The target is enoyl-CoA hydratase 2 from Basidiomycota.

Target sequence: MSDFKSTAIFKQIQEGLAGFPENERKNLQKKTNAVFEFHVKNAGGKELVQTIDLKKDATVYEGPAKGKADCIINLGDDTFADLADGKLNGQKAFMSGKLKVKGNIMLATKLDAVLKAQKSKA

Starting nanobody sequence: QLQLVESGGGLVQAGGSLRLSCTASGSTGIMGWFRQGPGKEREFVASILTGDGSTYYVDSVKGRFTISRDNAKNTLYLQMNSLKSEDTAVYYCAAVGVNYSYGDMHWGKGTRVTVSS

Folding the sequences together gives this model.
């Protein structure tokens, strides 16, 4: 049983990336060229750590980044879901304190676009 | 420590315009405006990314307010047009620096905007 809304979303992103034609996947890697490490906390205080690698591979995996992350992002489970569903803008999320970011702020504030694009192309 | 100094507040009639300014003492990654009306919580208004100039506005100010930045002066602006009494608030400049590990928001002292009907 998943204690996180984000678990299903990470799976959807993983499946979407795997389903892209190779040229589209390569273009996404080229445009984003970044590794995102997410630390997602639920209402019960549990933490889920997942990494989206759009630099070396177009893949999603459990745990922290295996190399250097361009962004390490701490956020709530509901915030992650809202960003991925397009209900919350990344700049607003960051300015409102819903994203705690180490690394590239510009990538983090565009997270809603990054997450939504991968999901909708699946 | 990053310091933010606002100016440009004042008294204006409904339908009028004001331009707020905020000068930052150091490099920023993102800047924005918040406001706190009488008896209300501080709320986000608009933001701009320093790197590429991307902006975001809350719905209540879209089309009326324009956020912009002069990189040479390290100054953030908020052009407020078609002002309404509901825009009455203390407006705060907010920013995050480029070189910290986990982001703390830095705040100005605020500038008061009063819109009379």
């Amino acid at each position: 049983m998943s204690d996180f809304k984000s678990t299903a979303i990470f799976k959807q992103i993983q499946e979407g990336l795997a389903g892209f034609p190779e040229n589209e996947r390569k273009n996404l890697q080229k445009k984003t060229n970044a590794v995102f490490e997410f630390h997602v906390k639920n209402a019960g205080g549990k933490e889920l750590v997942q990494t989206i690698d759009l630099k070396k591979d177009a893949t999603v995996y459990e745990g922290p980044a295996k190399g250097k992350a361009d962004c390490i992002i701490n956020l709530g489970d509901d915030t992650f879901a809202d960003l991925a569903d397009g209900k919350l803008n990344g700049q607003k999320a960051f300015m409102s304190g819903k994203l705690k970011v180490k690394g590239n702020i510009m990538l983090a504030t565009k997270l809603d676009a990054v997450l939504k694009a991968q999901k909708s192309k699946a | 420590q990053l310091q933010l100094v606002e100016s440009g507040g004042g008294l204006v009639q409904a339908g009028g315009s004001l331009r707020l300014s905020c000068t930052a003492s150091g490099s920023t990654g993102i800047m924005g405006w918040f406001r706190q009306g009488p008896g209300k919580e501080r709320e986000f208004v608009a933001s701009i990314l320093t790197g590429d100039g991307s902006t975001y506005y809350v719905d209540s100010v879209k089309g009326r307010f324009t956020i912009s930045r002069d990189n040479a002066k390290n100054t953030l602006y908020l052009q407020m047009n078609s002002l309404k009494s509901e825009d009455t608030a203390v407006y705060y400049c907010a920013a995050v620096g480029v070189n910290y590990s986990y982001g703390d928001m830095h705040w100005g002292k605020g500038t008061r905007v009063t819109v009379s009907s």

All structures and binding outcomes here are computed predictions, not measurements.

Q: Is the Y102F variant a stronger binder?

A: No, it is predicted to be far weaker. In the parent sequence, the best design so far, binder Tyr102 rests against target Lys100, Val101 and Lys102. Phenylalanine lacks only the hydroxyl, yet the variant cannot be placed reliably on the target. The hydroxyl may matter, though these contacts do not show why.

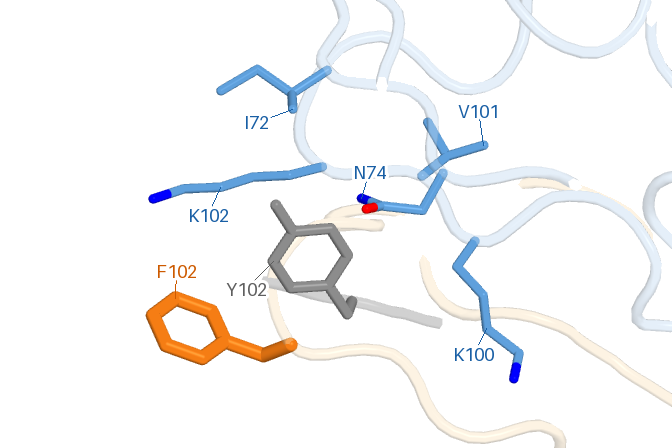
Y102F overlaid on the parent's pose, with the old side chain gray, the new one orange, and target Ile72, Asn74, Lys100, Val101 and Lys102 blue. Here and below, any dashes link polar atoms that lie close in one sampled model; only those that persist from model to model count as bonds in the text.

Q: Would G103F with M105I be a step backward for this binder?

A: Yes, predicted binding worsens greatly. The binder docks differently: its residue 105 trades target Met95 for Phe94, while its residue 103 goes from grazing target Val101 to grazing Gln91. A bulky ring replacing glycine, or isoleucine's branching, could distort the loop, but their effects cannot be separated.

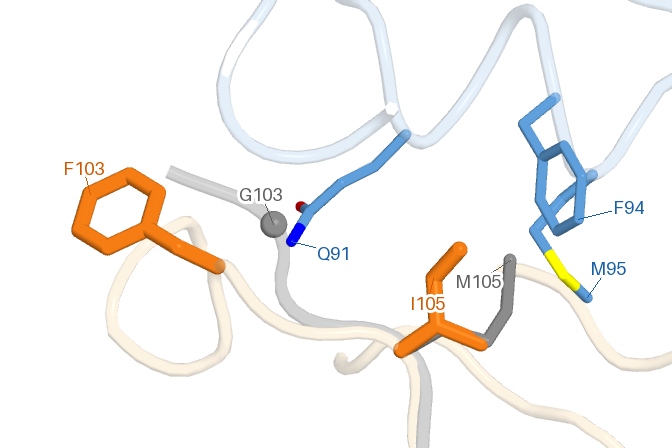
G103F and M105I, with target Gln91, Phe94 and Met95.

Q: Could you help me understand how L49N with Y56T affects recognition of the target?

A: Modelled recognition suffers badly. Binder Leu49 lies against target Gln91 and Thr109, and binder Tyr56 against target Asn89, Gln91 and Lys92. In the variant's altered pose, their replacements only brush target Lys92 and Ser96, respectively. The small polar pair probably covers this helix poorly.

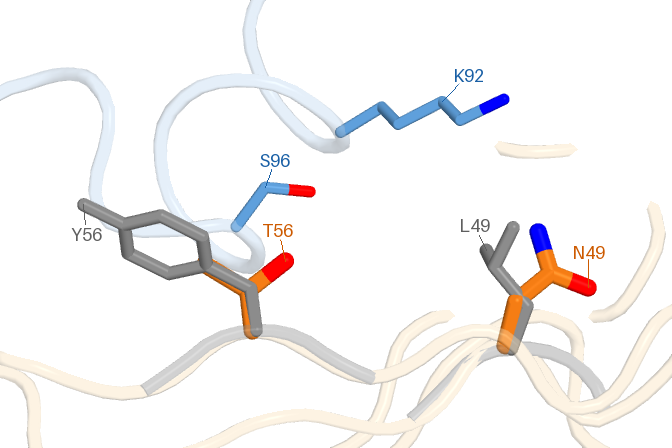
L49N and Y56T, with target Lys92 and Ser96.

Q: S47L with D52W would impair recognition of the target. True?

A: True, and severely, according to the prediction. Binder Ser47 hydrogen-bonds to target Gln91, while binder Asp52 touches target Met106 and forms a salt bridge with Lys110. The bulky replacements remove both the hydroxyl and the charge, and no dependable pose emerges. Either edit could be responsible.

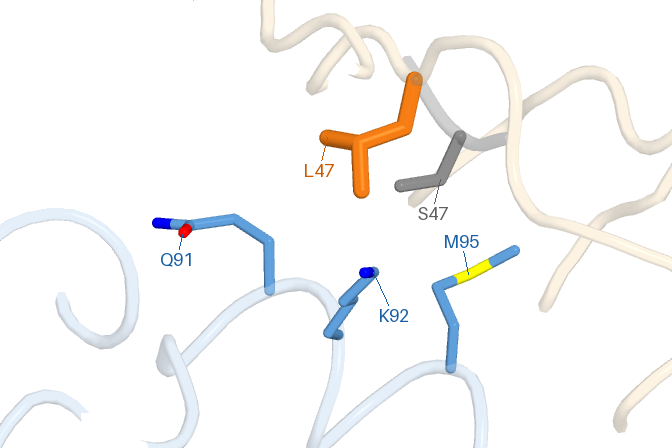
S47L, with target Gln91, Lys92 and Met95.

Q: Does combining G32W and Y56Q make a stronger binder?

A: No, a much weaker one is expected, with no clear placement on the target. Binder Gly32 just reaches target Met95, so tryptophan may crowd that spot. Glutamine meanwhile removes the binder ring that covers target Asn89, Gln91 and Lys92. The blame cannot be divided.

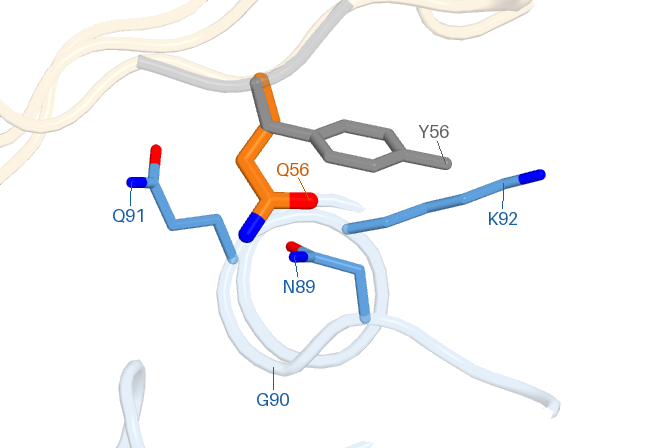
Y56Q overlaid on the parent's pose, with target Asn89, Gly90, Gln91 and Lys92.

Q: Would Y56R alone be a step backward?

A: Yes, computed binding worsens sharply and the pose becomes uncertain. Arginine would bring positive charge near target Lys92. However, every variant lacking binder Tyr56 fares poorly, so losing its flat ring is the simpler inference.

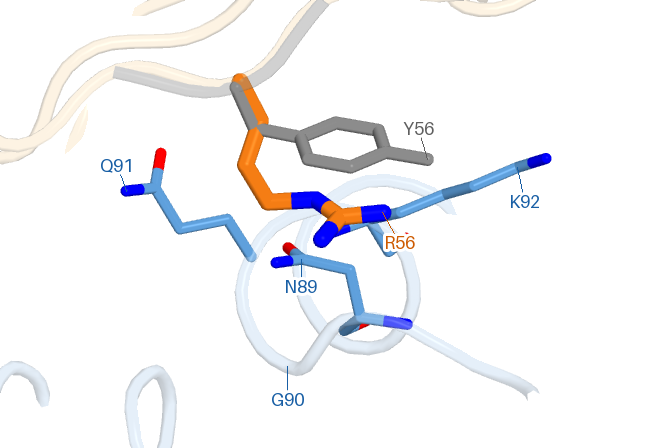
Y56R overlaid on the parent's pose, with target Asn89, Gly90, Gln91 and Lys92.

Q: What do D52S and Y102K together do to recognition?

A: Recognition is predicted to suffer. Binder residue 52 loses target Met106 and the Lys110 salt bridge, and binder residue 102 loses the target strand from Lys100 to Lys102. Neither finds a lasting partner. The pose shifts, and binder Tyr56 leaves target Gln91. Repulsion between the new lysine and the strand's lysines may contribute.

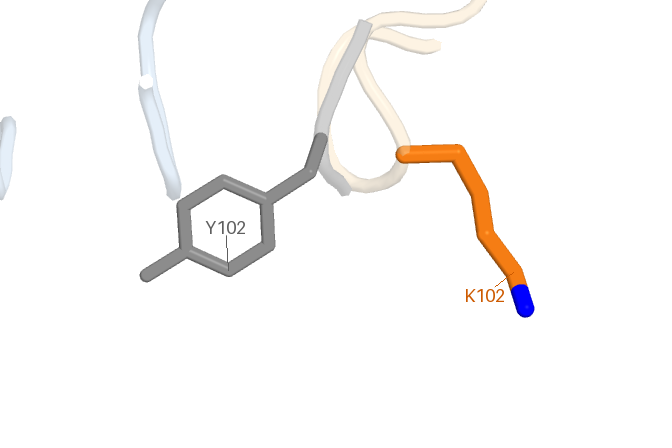
Y102K, with no target residue near enough to be drawn.

Q: S47D would impair recognition. Is that true?

A: Yes, modelled recognition is greatly impaired, and no convincing pose remains. Binder Ser47 offers target Gln91 a small, neutral hydrogen-bonding group. Aspartate is larger and charged, and is probably costly to bury near target Met95.

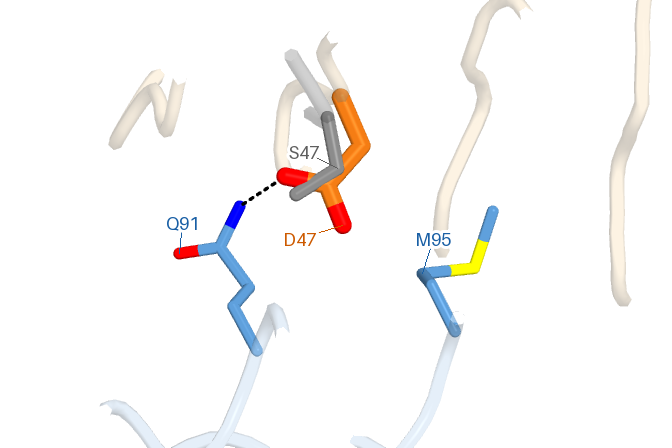
S47D, with target Gln91 and Met95.

Q: Is the V96A variant a stronger binder?

A: Yes, it is predicted to be stronger, and V96A joins the parent sequence. Binder Ala96 touches target Phe94, as valine does. Elsewhere, binder Ile30 gains contact with target Ile105, and binder Met105 with target Phe94. The smaller side chain seems to let its neighbours settle closer to this hydrophobic patch.

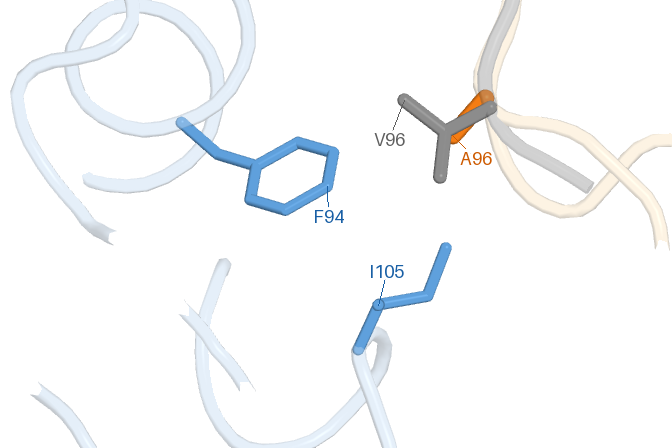
V96A, with target Phe94 and Ile105.

Q: Would Y102L set the binder back?

A: Yes, expected binding worsens greatly. In the updated parent sequence, binder Tyr102 lies along target Lys100, Val101 and Lys102 and also hydrogen-bonds to Asn74. Leucine ends up against target Thr109 and Lys110 in a different pose. Tyrosine's ring and hydroxyl together may anchor the loop to the strands.

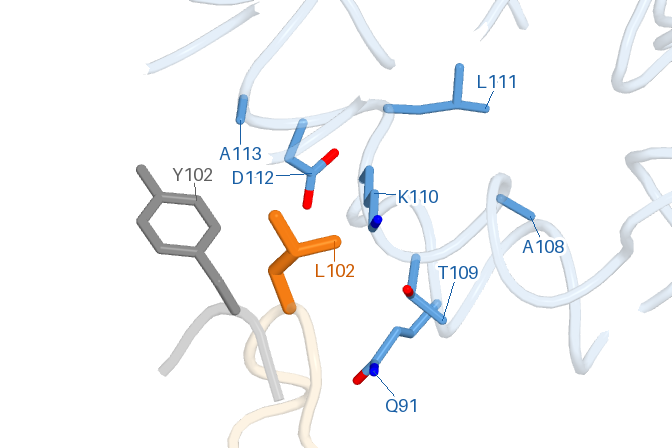
Y102L, with target residues including Thr109, Lys110 and Asp112.

Q: I wonder how I30V with M31V affects recognition.

A: It declines in the model. Shortened to valine, binder residue 30 keeps target Phe94, Met95 and Ile105 but loses Gln91. Binder residue 31 only skims target Met95 either way. Binder Asp52 and Tyr102 also lose target Met106 and Lys102, respectively. Reduced reach is a plausible cause, though neither edit is tested alone.

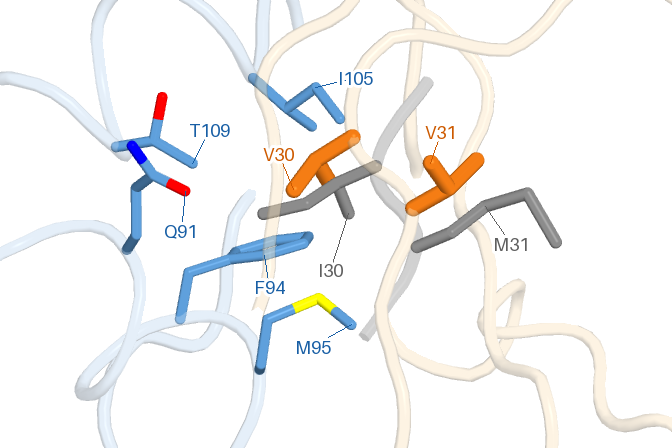
I30V and M31V, with target Gln91, Phe94, Met95, Ile105 and Thr109.

Q: Y100M would impair recognition of the target. True?

A: True, the predicted loss is large. Binder Tyr100 fits against target Phe94, Val101 and Ile105, whereas methionine makes only glancing contact with target Gln91. Binder Ile30 also loses target Ile105. A flexible chain apparently cannot replace a broad ring on this nonpolar surface.

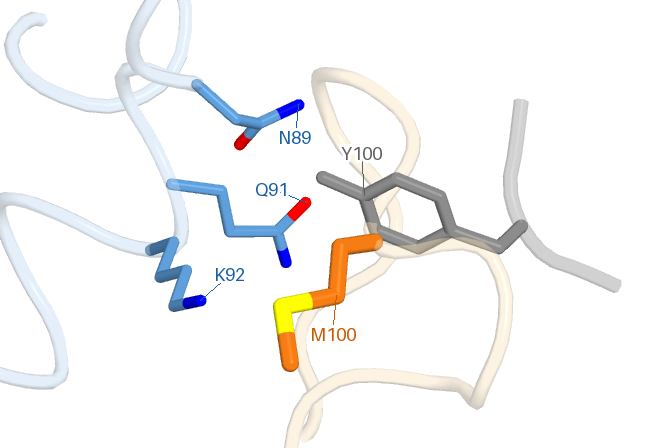
Y100M, with target Asn89, Gln91 and Lys92.

Q: Does D52I make a stronger binder?

A: No, it is computed to be weaker. Isoleucine keeps the contact with target Met106 but cannot form the salt bridge to Lys110, and the backbone hydrogen bond between binder Ser54 and target Gln91 disappears. This suggests that aspartate's charge supplies something packing alone does not.

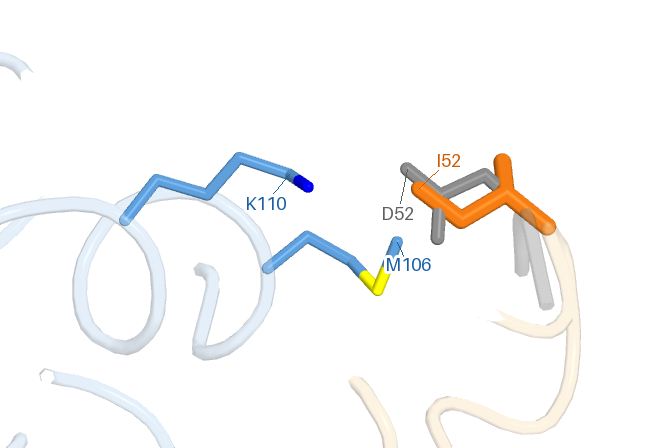
D52I, with target Met106 and Lys110.

Q: Would S101D with Y102F be a step backward?

A: Yes, a long one in predicted binding. The pose changes, and binder residue 102 leaves target Asn74 and the Lys100 to Lys102 strand for Thr109, Lys110 and Asp112. Binder residue 101, formerly at the strand's fringe, makes a backbone hydrogen bond to target Gln91. These new contacts evidently do not compensate, and the earlier Y102F trial suggests that edit could suffice to explain the loss.

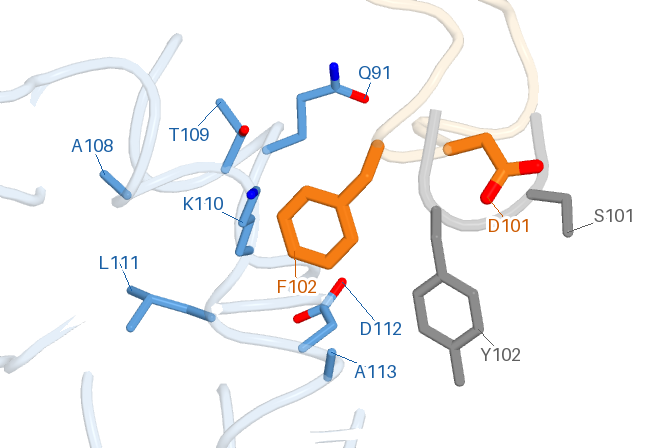
S101D and Y102F, with target residues including Gln91, Thr109, Lys110 and Asp112.

Q: Can you explain the effect of S101Q on recognition?

A: Predicted recognition looks essentially the same. Serine and glutamine both merely brush target Val101 and Lys102, so this binder side chain probably contributes little. The parent sequence keeps serine.

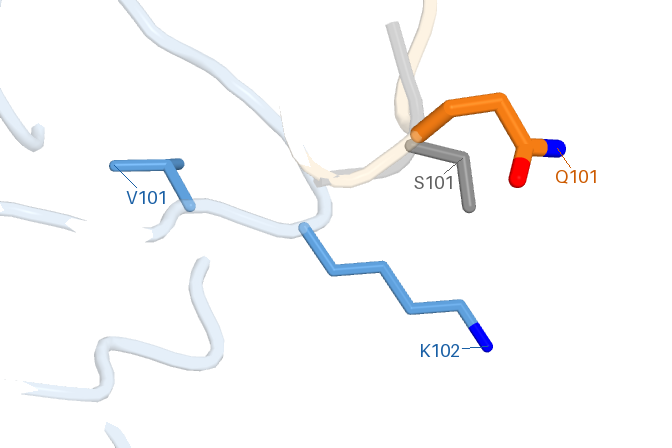
S101Q, with target Val101 and Lys102.

Q: T55N would impair recognition. True?

A: Not true; modelled recognition stays about level. Both polar side chains scarcely reach target Gln91, suggesting a peripheral position. Binder Asp52 loses its contact with target Met106 at no evident cost. The edit is not carried forward.

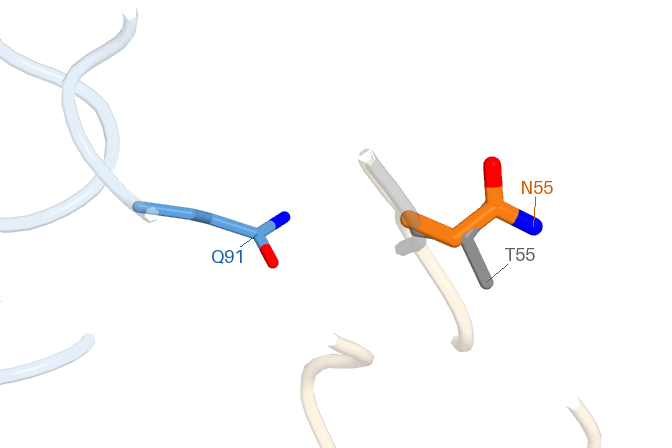
T55N, with target Gln91.

Q: Is the variant with L49N alone a stronger binder?

A: No, it is expected to be weaker. Binder Asn49 keeps target Met106 and Thr109 and adds a hydrogen bond to the latter, while binder Ser54 gains one to target Gln91. However, binder residues 49 and 56 stop packing against target Gln91, and binder Asp52 slips off target Met106. Leucine's nonpolar fit appears to be worth more than the added hydrogen bonds.

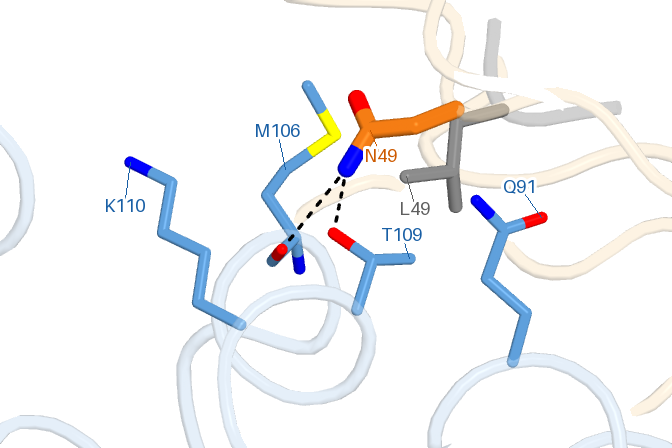
L49N, with target Gln91, Met106, Thr109 and Lys110.

Q: Would G29V with M105L be a step backward?

A: No, it is a predicted step forward, and both edits join the parent sequence. Binder Val29 sits against target Ile105, which glycine hardly reaches, although binder Ile30 gives up that contact. Binder Leu105 holds target Phe94 and Met95 as methionine does, with a less flexible side chain. The gain could come from either edit or both.

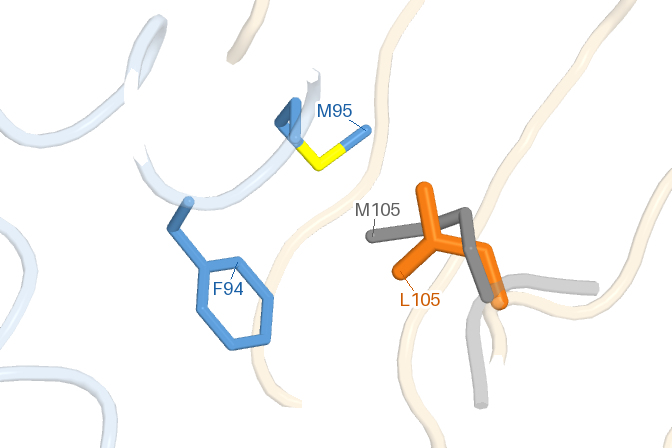
M105L, with target Phe94 and Met95.

The best design overall carries G29V, V96A and M105L, and is predicted to bind far better than the start.

Final sequence, numbered sequentially along the chain as throughout, not by an antibody scheme: QLQLVESGGGLVQAGGSLRLSCTASGSTVIMGWFRQGPGKEREFVASILTGDGSTYYVDSVKGRFTISRDNAKNTLYLQMNSLKSEDTAVYYCAAAGVNYSYGDLHWGKGTRVTVSS

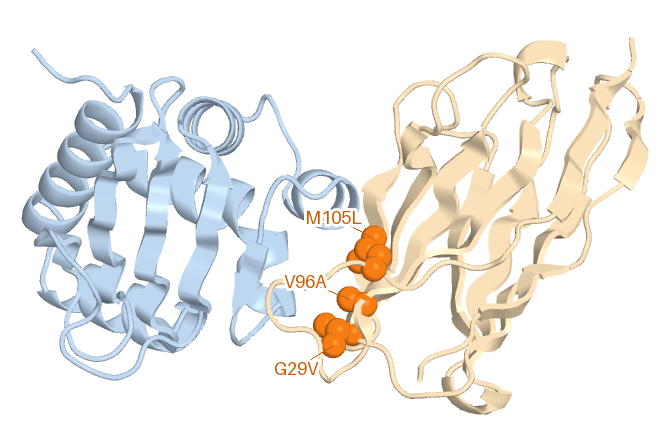
The final complex, with the target pale blue, the binder pale orange, and side chains that differ from the start as orange spheres.

The predictions favor a binder that covers target Phe94, Met95 and Ile105 with closely fitting nonpolar side chains. Binder Val29, Ile30, Phe34, Phe44 and Leu105 do this, alongside a small alanine at 96 and an aromatic tyrosine at 100. Around target Gln91, they favor the binder's small, neutral Ser47, hydrophobic Leu49, aromatic Tyr56 and a backbone hydrogen bond from Ser54. An acidic binder residue 52 suits target Lys110. Binder position 102 calls for tyrosine, which in the final design lies along target Lys100 to Lys102 and shares a backbone-to-backbone hydrogen bond with Val101.

Binder positions 55 and 101 tolerate the neutral polar swaps tried. The predictions argue against replacing the three interface tyrosines, putting bulk or charge at 47, removing the charge at 52, or trading the packing at 49 for hydrogen bonds.